# Reading the interface between a minibinder and a BlaI/MecI/CopY regulator

The surface this binder covers is long and mostly helical, with nonpolar side chains through its middle and charged ones along its edges. It belongs to a bacterial transcriptional regulator of the BlaI/MecI/CopY family. The binder has 77 residues, arranged as two helices joined by a loop.

Target sequence: MTFRIRPGKTGVALRLHDLEAEIMDVVWSRKLRRFAVSDVLAVLEKRREVAYTTVMTTVARLHDKGLLSRERDGKRYLYSACGDREEFLQSTAREVFESLGAPAGRESLALLVETVSSADTSTLDELEQLIQLRRKELGS

Starting binder: NSSSSSSSILRRYLREFRRILANFLRKEISKALIELVEEIGGSELSEELAQKVKKVAFKLADKIAEKVVKKIKKEMQ

A model of the two together, with the target as the first chain:
């Protein structure tokens, strides 16, 4: 079975290109709330040259990927992060776990073990040892 | 070059993601593996065996998280 990360708001965001990641780092690290594109631009310009339109396009893409929400404020949008960095990463980790075919339970564990063990027999040896220890415990 | 700086941010980001994913997987895999081994025997595990099961679950979780991050890094190239 081929492992795949399903596309989703949070899953797609982990494959960010350089500017997307930089913008989210600014938003989370500076704890920006209800911000305009110009607020992010002001921070980025202290570090390097970047065009307003490039930042605007990238912020809009982050909204489309589900990392930012927005509301109209006259002729512009104001943006907010949908969660902090840890909440985003935890949500993404949950999606990755689910994409491995692993809802909670025995069948899911078997698929996870098979996926990892196909190239690493040491894990299978350790699982076998656990089974033998369980049998020994019961025979006492 | 700007690509070098952004690469550093992404590498740090993926390292943090790997850690969070591994912690989440450790919890979920430990629970599932303990339940499986208990069901085999029809009774609760001894504390000693439960700790050994957790050790294996943690190792498995860490391997899966590493594999996931490796795949993500490959797809980013």
């Amino acid at each position: 079975m081929t492992f795949r990360i399903r596309p989703g708001k949070t899953g797609v965001a982990l494959r960010l290109h350089d500017l997307e990641a930089e913008i989210m780092d600014v938003v989370w690290s500076r704890k920006l709330r209800r911000f305009a594109v110009s607020d992010v631009l002001a921070v980025l310009e202290k570090r390097r040259e970047v065009a307003y339109t490039t930042v605007m396009t990238t912020v809009a893409r982050l909204h489309d990927k589900g990392l930012l929400s927005r509301e109209r404020d006259g002729k512009r949008y104001l943006y907010s992060a949908c969660g902090d960095r840890e909440e985003f990463l935890q949500s993404t980790a949950r999606e990755v776990f689910e994409s491995l075919g692993a809802p909670a339970g025995r069948e899911s564990l078997a698929l996870l073990v098979e996926t990892v063990s196909s190239a690493d027999t040491s894990t299978l040896d350790e699982l076998e040892q656990l089974i033998q220890l369980r049998r020994k415990e019961l025979g006492s | 070059n700007s690509s070098s700086s952004s690469s550093s941010i992404l590498r740090r980001y993926l390292r943090e993601f790997r850690r969070i994913l591994a912690n989440f997987l450790r919890k979920e895999i430990s629970k599932a593996l303990i339940e499986l081994v208990e069901e085999i025997g029809g009774s609760e595990l001894s504390e000693e065996l439960a700790q050994k099961v957790k050790k294996v679950a943690f190792k498995l979780a860490d391997k899966i998280a590493e594999k996931v991050v490796k795949k993500i890094k490959k797809e980013m190239q």

Nothing here has been assayed: the structures and all effects on binding are computed predictions. Each mutant carries one change and is compared with the parent, the best design up to that point.

## Helix 1 and the start of helix 2

Q: Is the change F17M predicted to help or harm binding?

A: It is predicted to harm. The binder's Phe17 rests against target Leu14, Leu89, Thr92 and Ala93, whereas methionine keeps only Leu89 and Thr92. A broad ring probably fills this largely nonpolar site better than a slender, flexible chain.

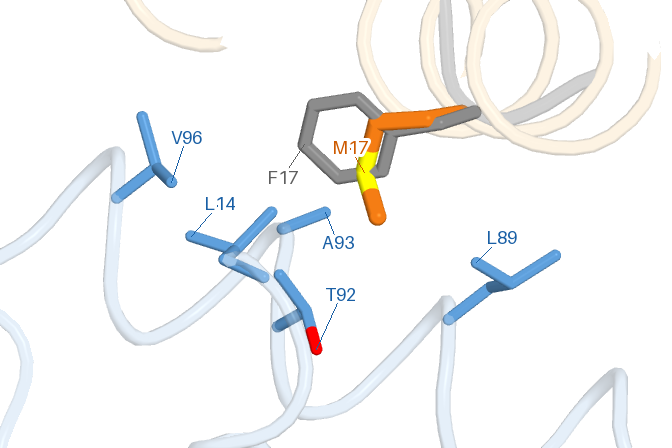
F17M, with the old side chain gray, the new one orange, and target Leu14, Leu89, Thr92, Ala93 and Val96 blue. Each close-up shows one of several predicted models, with close polar atoms joined by dashes; some don't hold up in repeat predictions, and the text doesn't count them.

Q: Is S6N likely to make the binder stickier toward the target?

A: No, predicted binding is about the same. Serine and asparagine both touch target Asp18, so one small polar residue seems to serve as well as the other.

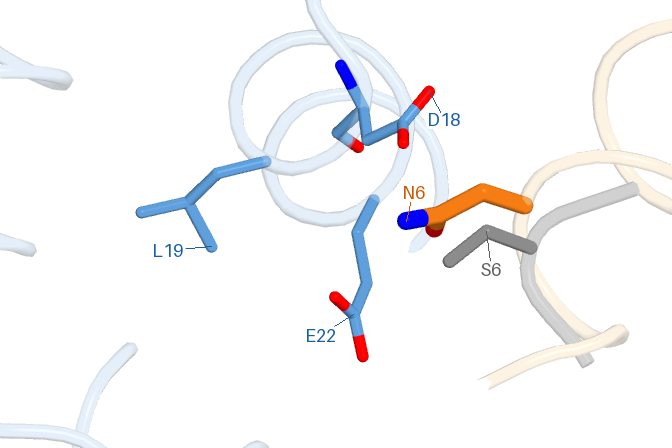
S6N beside target Asp18, Leu19 and Glu22.

Q: Is L49H expected to increase affinity?

A: No; little difference is expected, so leucine stays. The binder's Leu49 lies against target Leu133 and Arg134, while histidine instead hydrogen bonds to target Glu137. The new bond may roughly offset the lost packing and two hydrogen bonds lost elsewhere.

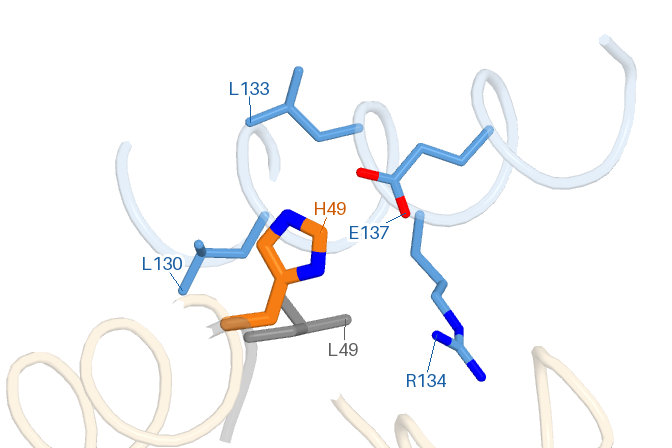
L49H with target Leu130, Leu133, Arg134 and Glu137.

Q: Does S5Y help or harm predicted binding?

A: It helps in the model, and this mutant becomes the parent. The binder's Ser5 has no lasting contact, but tyrosine reaches target Glu22 and Arg47 and hydrogen bonds to Asp25. Binder Tyr13 also gains a bond to that aspartate. A long ring with a polar tip seems to suit this charged edge, although binder Phe17 gives up some packing.

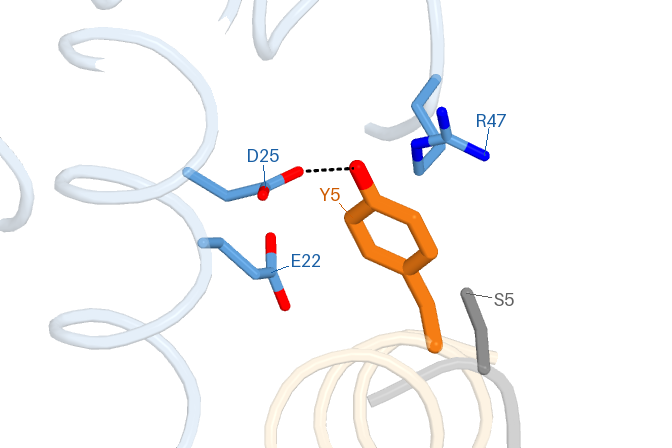
S5Y with target Glu22, Asp25 and Arg47.

## Along helix 1

Q: Is I20S likely to make the binder stickier?

A: No, it is predicted to be less sticky. The binder's Ile20 touches target Leu89 and Gln90, and serine reaches only Leu89. Binder Tyr13 also loses its bond to target Asp25. Serine is probably too small and polar to cover this stretch of helix.

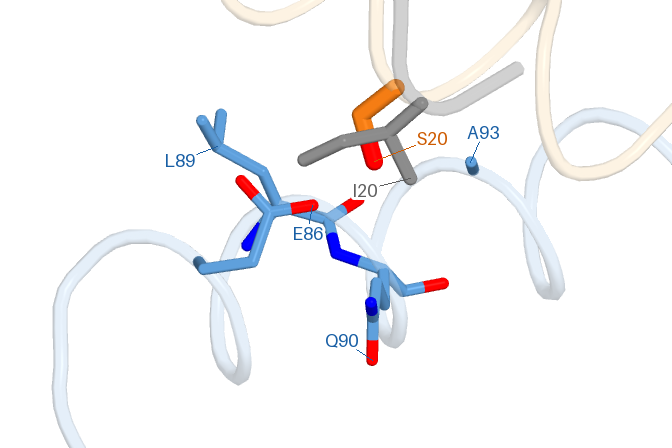
I20S facing target Glu86, Leu89, Gln90 and Ala93.

Q: Is R11E expected to raise affinity?

A: No; a decrease is expected. Neither side chain at binder position 11 contacts the target consistently, so direct contacts do not explain the result. The bond from binder Tyr13 to target Asp25 disappears, which may reflect an indirect effect of reversing the charge.

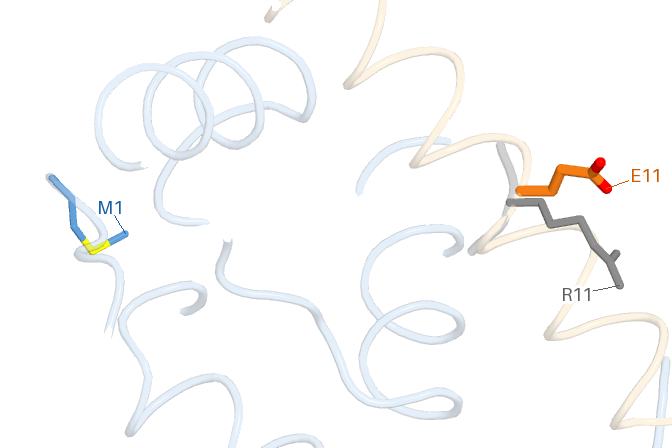
R11E, shown with target Met1.

Q: Is L33Y predicted to help or harm?

A: It is predicted to harm. Like the binder's Leu33, tyrosine touches target Leu109 and Leu127. Some packing appears elsewhere, while binder Lys67 loses a hydrogen bond to the backbone of target Thr115. The contacts give no clear cause, but a bulky ring with a hydroxyl may fit poorly among leucines.

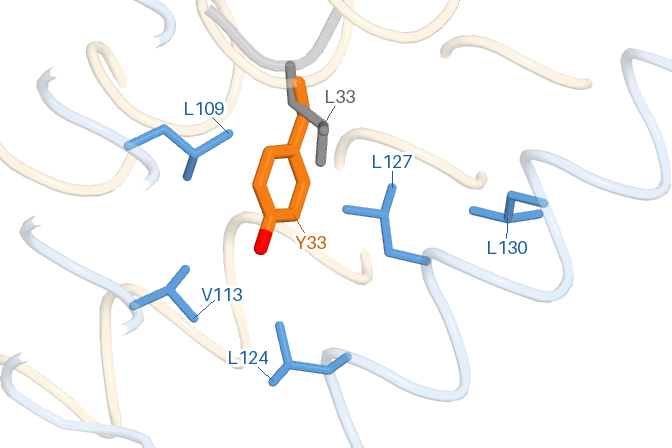
L33Y among target Leu109, Val113, Leu124, Leu127 and Leu130.

Q: Is E16I likely to make the binder stickier?

A: Yes, it is predicted to be stickier, and the change is carried forward. The binder's Glu16 touches target Leu89 but sits near the like charge of target Glu86. Isoleucine keeps the Leu89 contact, presumably relieving the repulsion while offering a better nonpolar partner. Binder Ile20 and Phe24 now meet target Ala93, and binder Leu21 shifts from there to target Phe97.

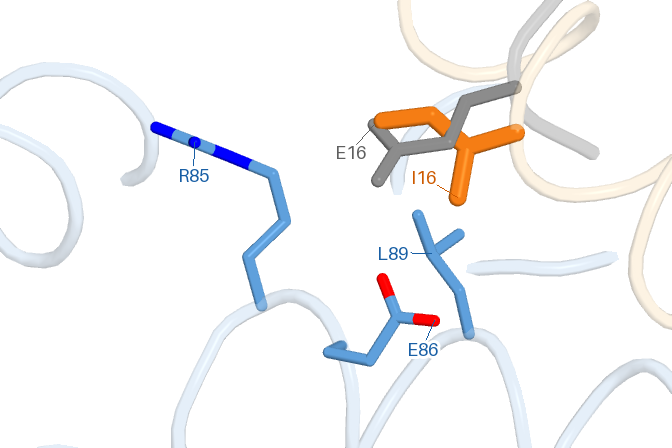
E16I next to target Arg85, Glu86 and Leu89.

Q: Is I20Y expected to increase affinity?

A: No; a large decrease is expected. The binder's Ile20 now covers target Leu89, Gln90 and Ala93. Tyrosine trades Ala93 for Glu86, and binder Tyr13 loses hydrogen bonds to target Asp25 and Arg85. Taken with the serine mutant, this suggests that the site needs a medium-sized nonpolar residue.

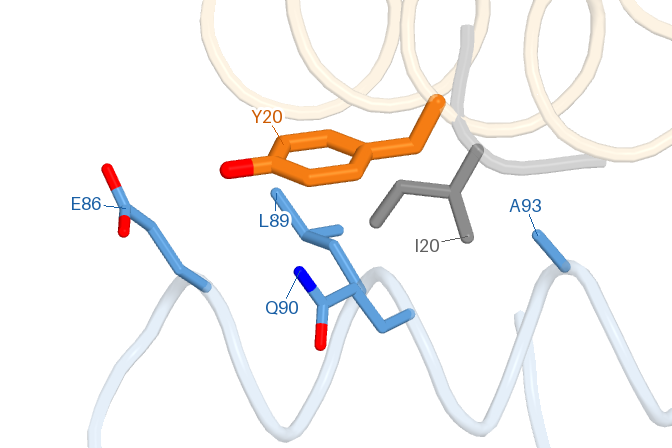
I20Y facing target Glu86, Leu89, Gln90 and Ala93.

Q: Does R19F help or harm in the model?

A: It harms predicted binding greatly. The binder's Arg19 only grazes target Glu86, and phenylalanine finds no stable partner. So little contact hardly accounts for the drop. Losing a positive charge near a glutamate and leaving a nonpolar ring exposed are possible causes.

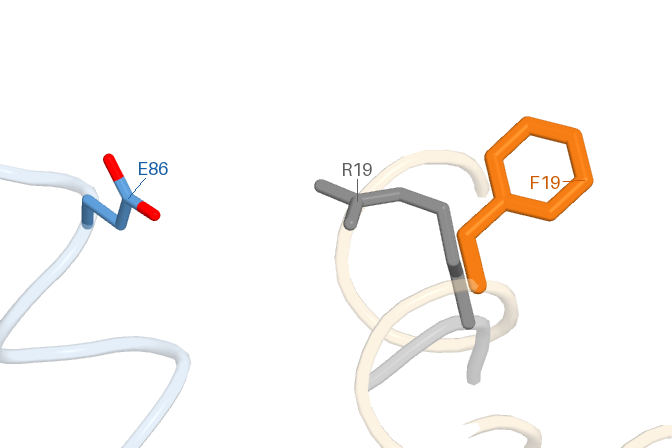
R19F near target Glu86.

## Facing the target's C-terminal helices

Q: Is L60Y likely to make the binder stickier?

A: No, it is predicted to be less sticky. The binder's Leu60 sits against target Val116 and Thr123, and tyrosine adds Val113. However, binder Lys52 and Val56 lose touch with target Leu130 and Leu127, respectively. Despite gains near the binder's loop, the larger ring may disturb how helix 2 is seated.

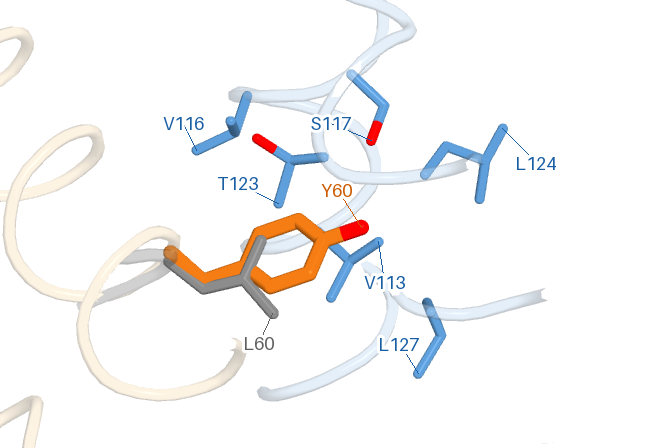
L60Y with target Val113, Val116, Thr123 and Leu127.

Q: Is L33D expected to increase affinity?

A: No; a large decrease is expected. The binder's Leu33 nestles against target Leu109 and Leu127, but the aspartate mutant cannot be placed reliably, so its contacts are unknown. Burying a charge among leucines is usually costly. Both replacements tried here suggest a need for a compact, nonpolar side chain.

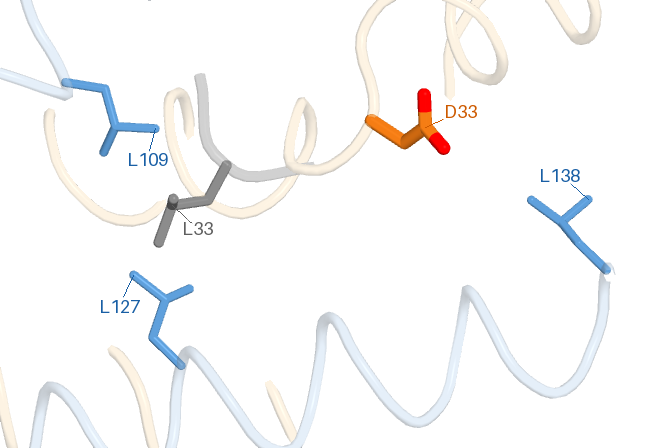
L33D laid onto the parent's pose, with target Leu109, Leu127 and Leu138.

Q: Is K52Y predicted to help or harm?

A: It is predicted to do considerable harm. The binder's Lys52 touches target Leu130. Tyrosine keeps that contact, adds Leu133, and both touches and hydrogen bonds to Gln129. Farther along helix 2, however, binder Val56, Lys63 and Lys67 each lose a contact. The local gain may come at the expense of the rest of the helix.

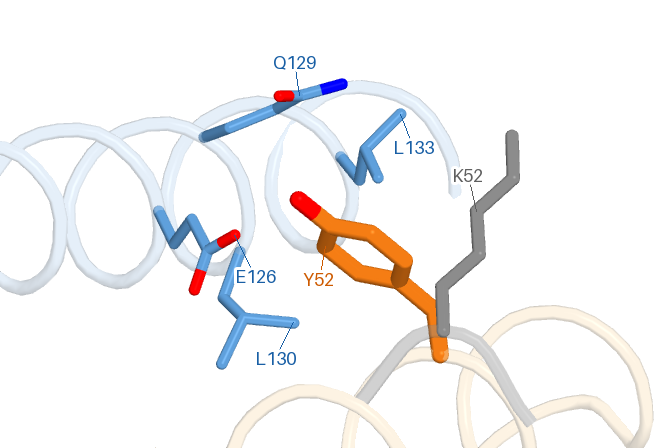
K52Y with target Glu126, Gln129, Leu130 and Leu133.

## Around target Phe97 and Glu137

Q: Is F24Y likely to make the binder stickier?

A: No, weaker binding is predicted. Tyrosine keeps the contacts that binder Phe24 makes with target Ala93, Arg94 and Phe97, and adds a hydrogen bond to Arg94. Binder Lys67 loses one to target Ser118. The contacts leave the cause unclear, though the new bond may not repay the cost of drawing the hydroxyl out of water.

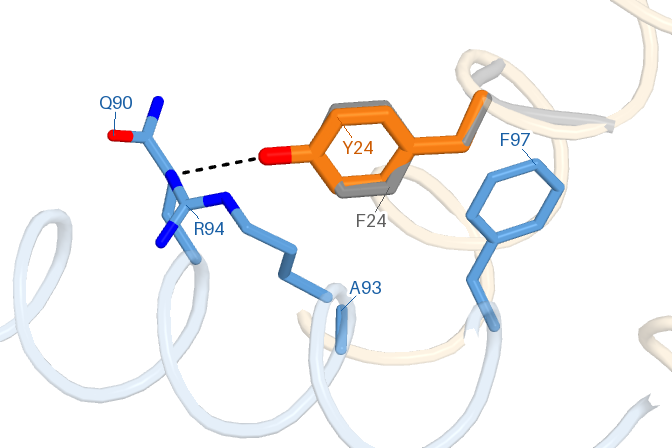
F24Y against target Gln90, Ala93, Arg94 and Phe97.

Q: Is L49K expected to raise affinity?

A: No; a large decrease is expected. In this parent, binder Leu49 only brushes target Leu130, Leu133, Arg134 and Glu137. Lysine forms a salt bridge with Glu137, but binder Val53 loses target Leu130. Histidine was tolerated in an earlier parent, so polarity alone is an unlikely explanation. Lysine's full charge or length may be the problem.

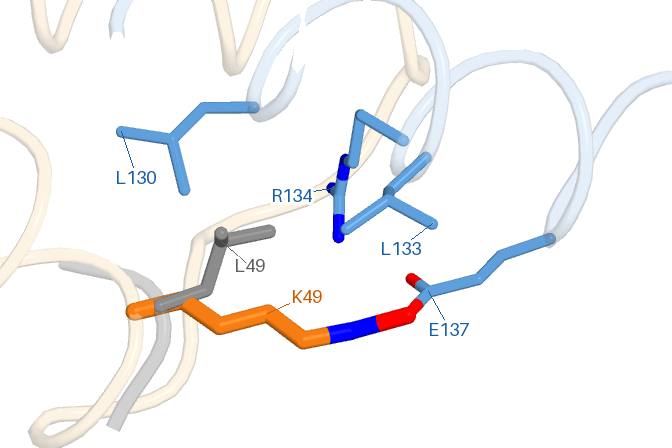
L49K with target Leu130, Leu133, Arg134 and Glu137.

Q: Does E28W help or harm predicted binding?

A: It helps in the model, and this mutant becomes the parent. The binder's Glu28 touches only target Phe97. Tryptophan spreads across Phe97, Ala102, Gly105, Ser108, Leu109 and Leu112, and hydrogen bonds to the backbone of Ala102. Its large ring appears to fill a mostly nonpolar hollow that glutamate leaves open.

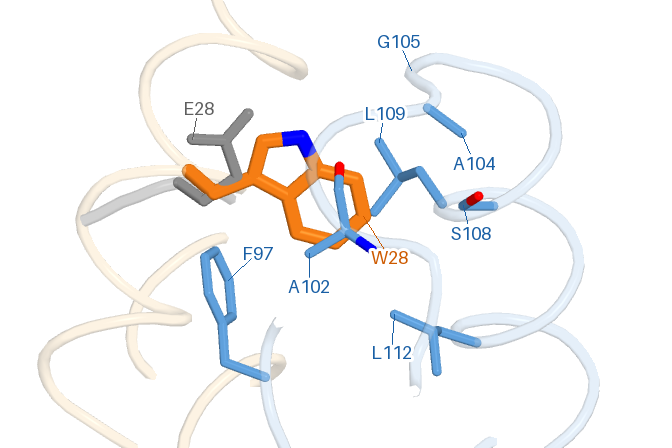
E28W among target Phe97, Ala102, Gly105, Ser108, Leu109 and Leu112.

## What the target wants

The best design combines S5Y, E16I and E28W. It is predicted to bind far better than the starting binder, and its interface is modelled with confidence.

Final binder: NSSSYSSSILRRYLRIFRRILANFLRKWISKALIELVEEIGGSELSEELAQKVKKVAFKLADKIAEKVVKKIKKEMQ

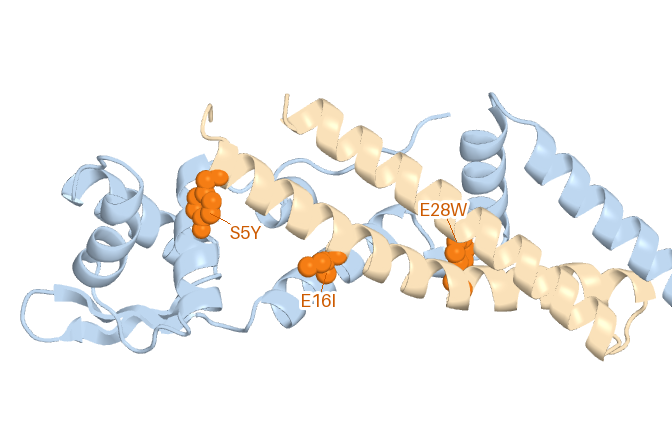
The final complex, with the target pale blue, the binder pale orange and the side chains that differ from the start as orange spheres.

The predictions favor a nonpolar face on binder helix 1. Isoleucines at 16 and 20 cover target Leu89, phenylalanines at 17 and 24 flank target Ala93, and Trp28 occupies the space beside target Phe97. Leucine is preferred at binder positions 33 and 60, facing target Leu109 and Leu127, and target Val116, respectively.

At the edges, the predictions favor binder Tyr5 against target Glu22 and Arg47, and retaining binder Arg11, Arg19 and Lys52. Binder position 6 accepts serine or asparagine, and position 49 accepts leucine or histidine. The final model also has salt bridges from binder Glu39, Lys59 and Lys63 to target Arg106, Glu126 and Asp120, respectively, though no mutant tests them.

The predictions argue against an acidic binder residue near target Glu86 or at position 33, smaller side chains at 17 and 20, lysine at 49, and tyrosine at 20, 24, 33, 52 or 60. Extra contacts alone are a poor guide: added bulk seems to pay where the target has room, and to cost where the parent already fits.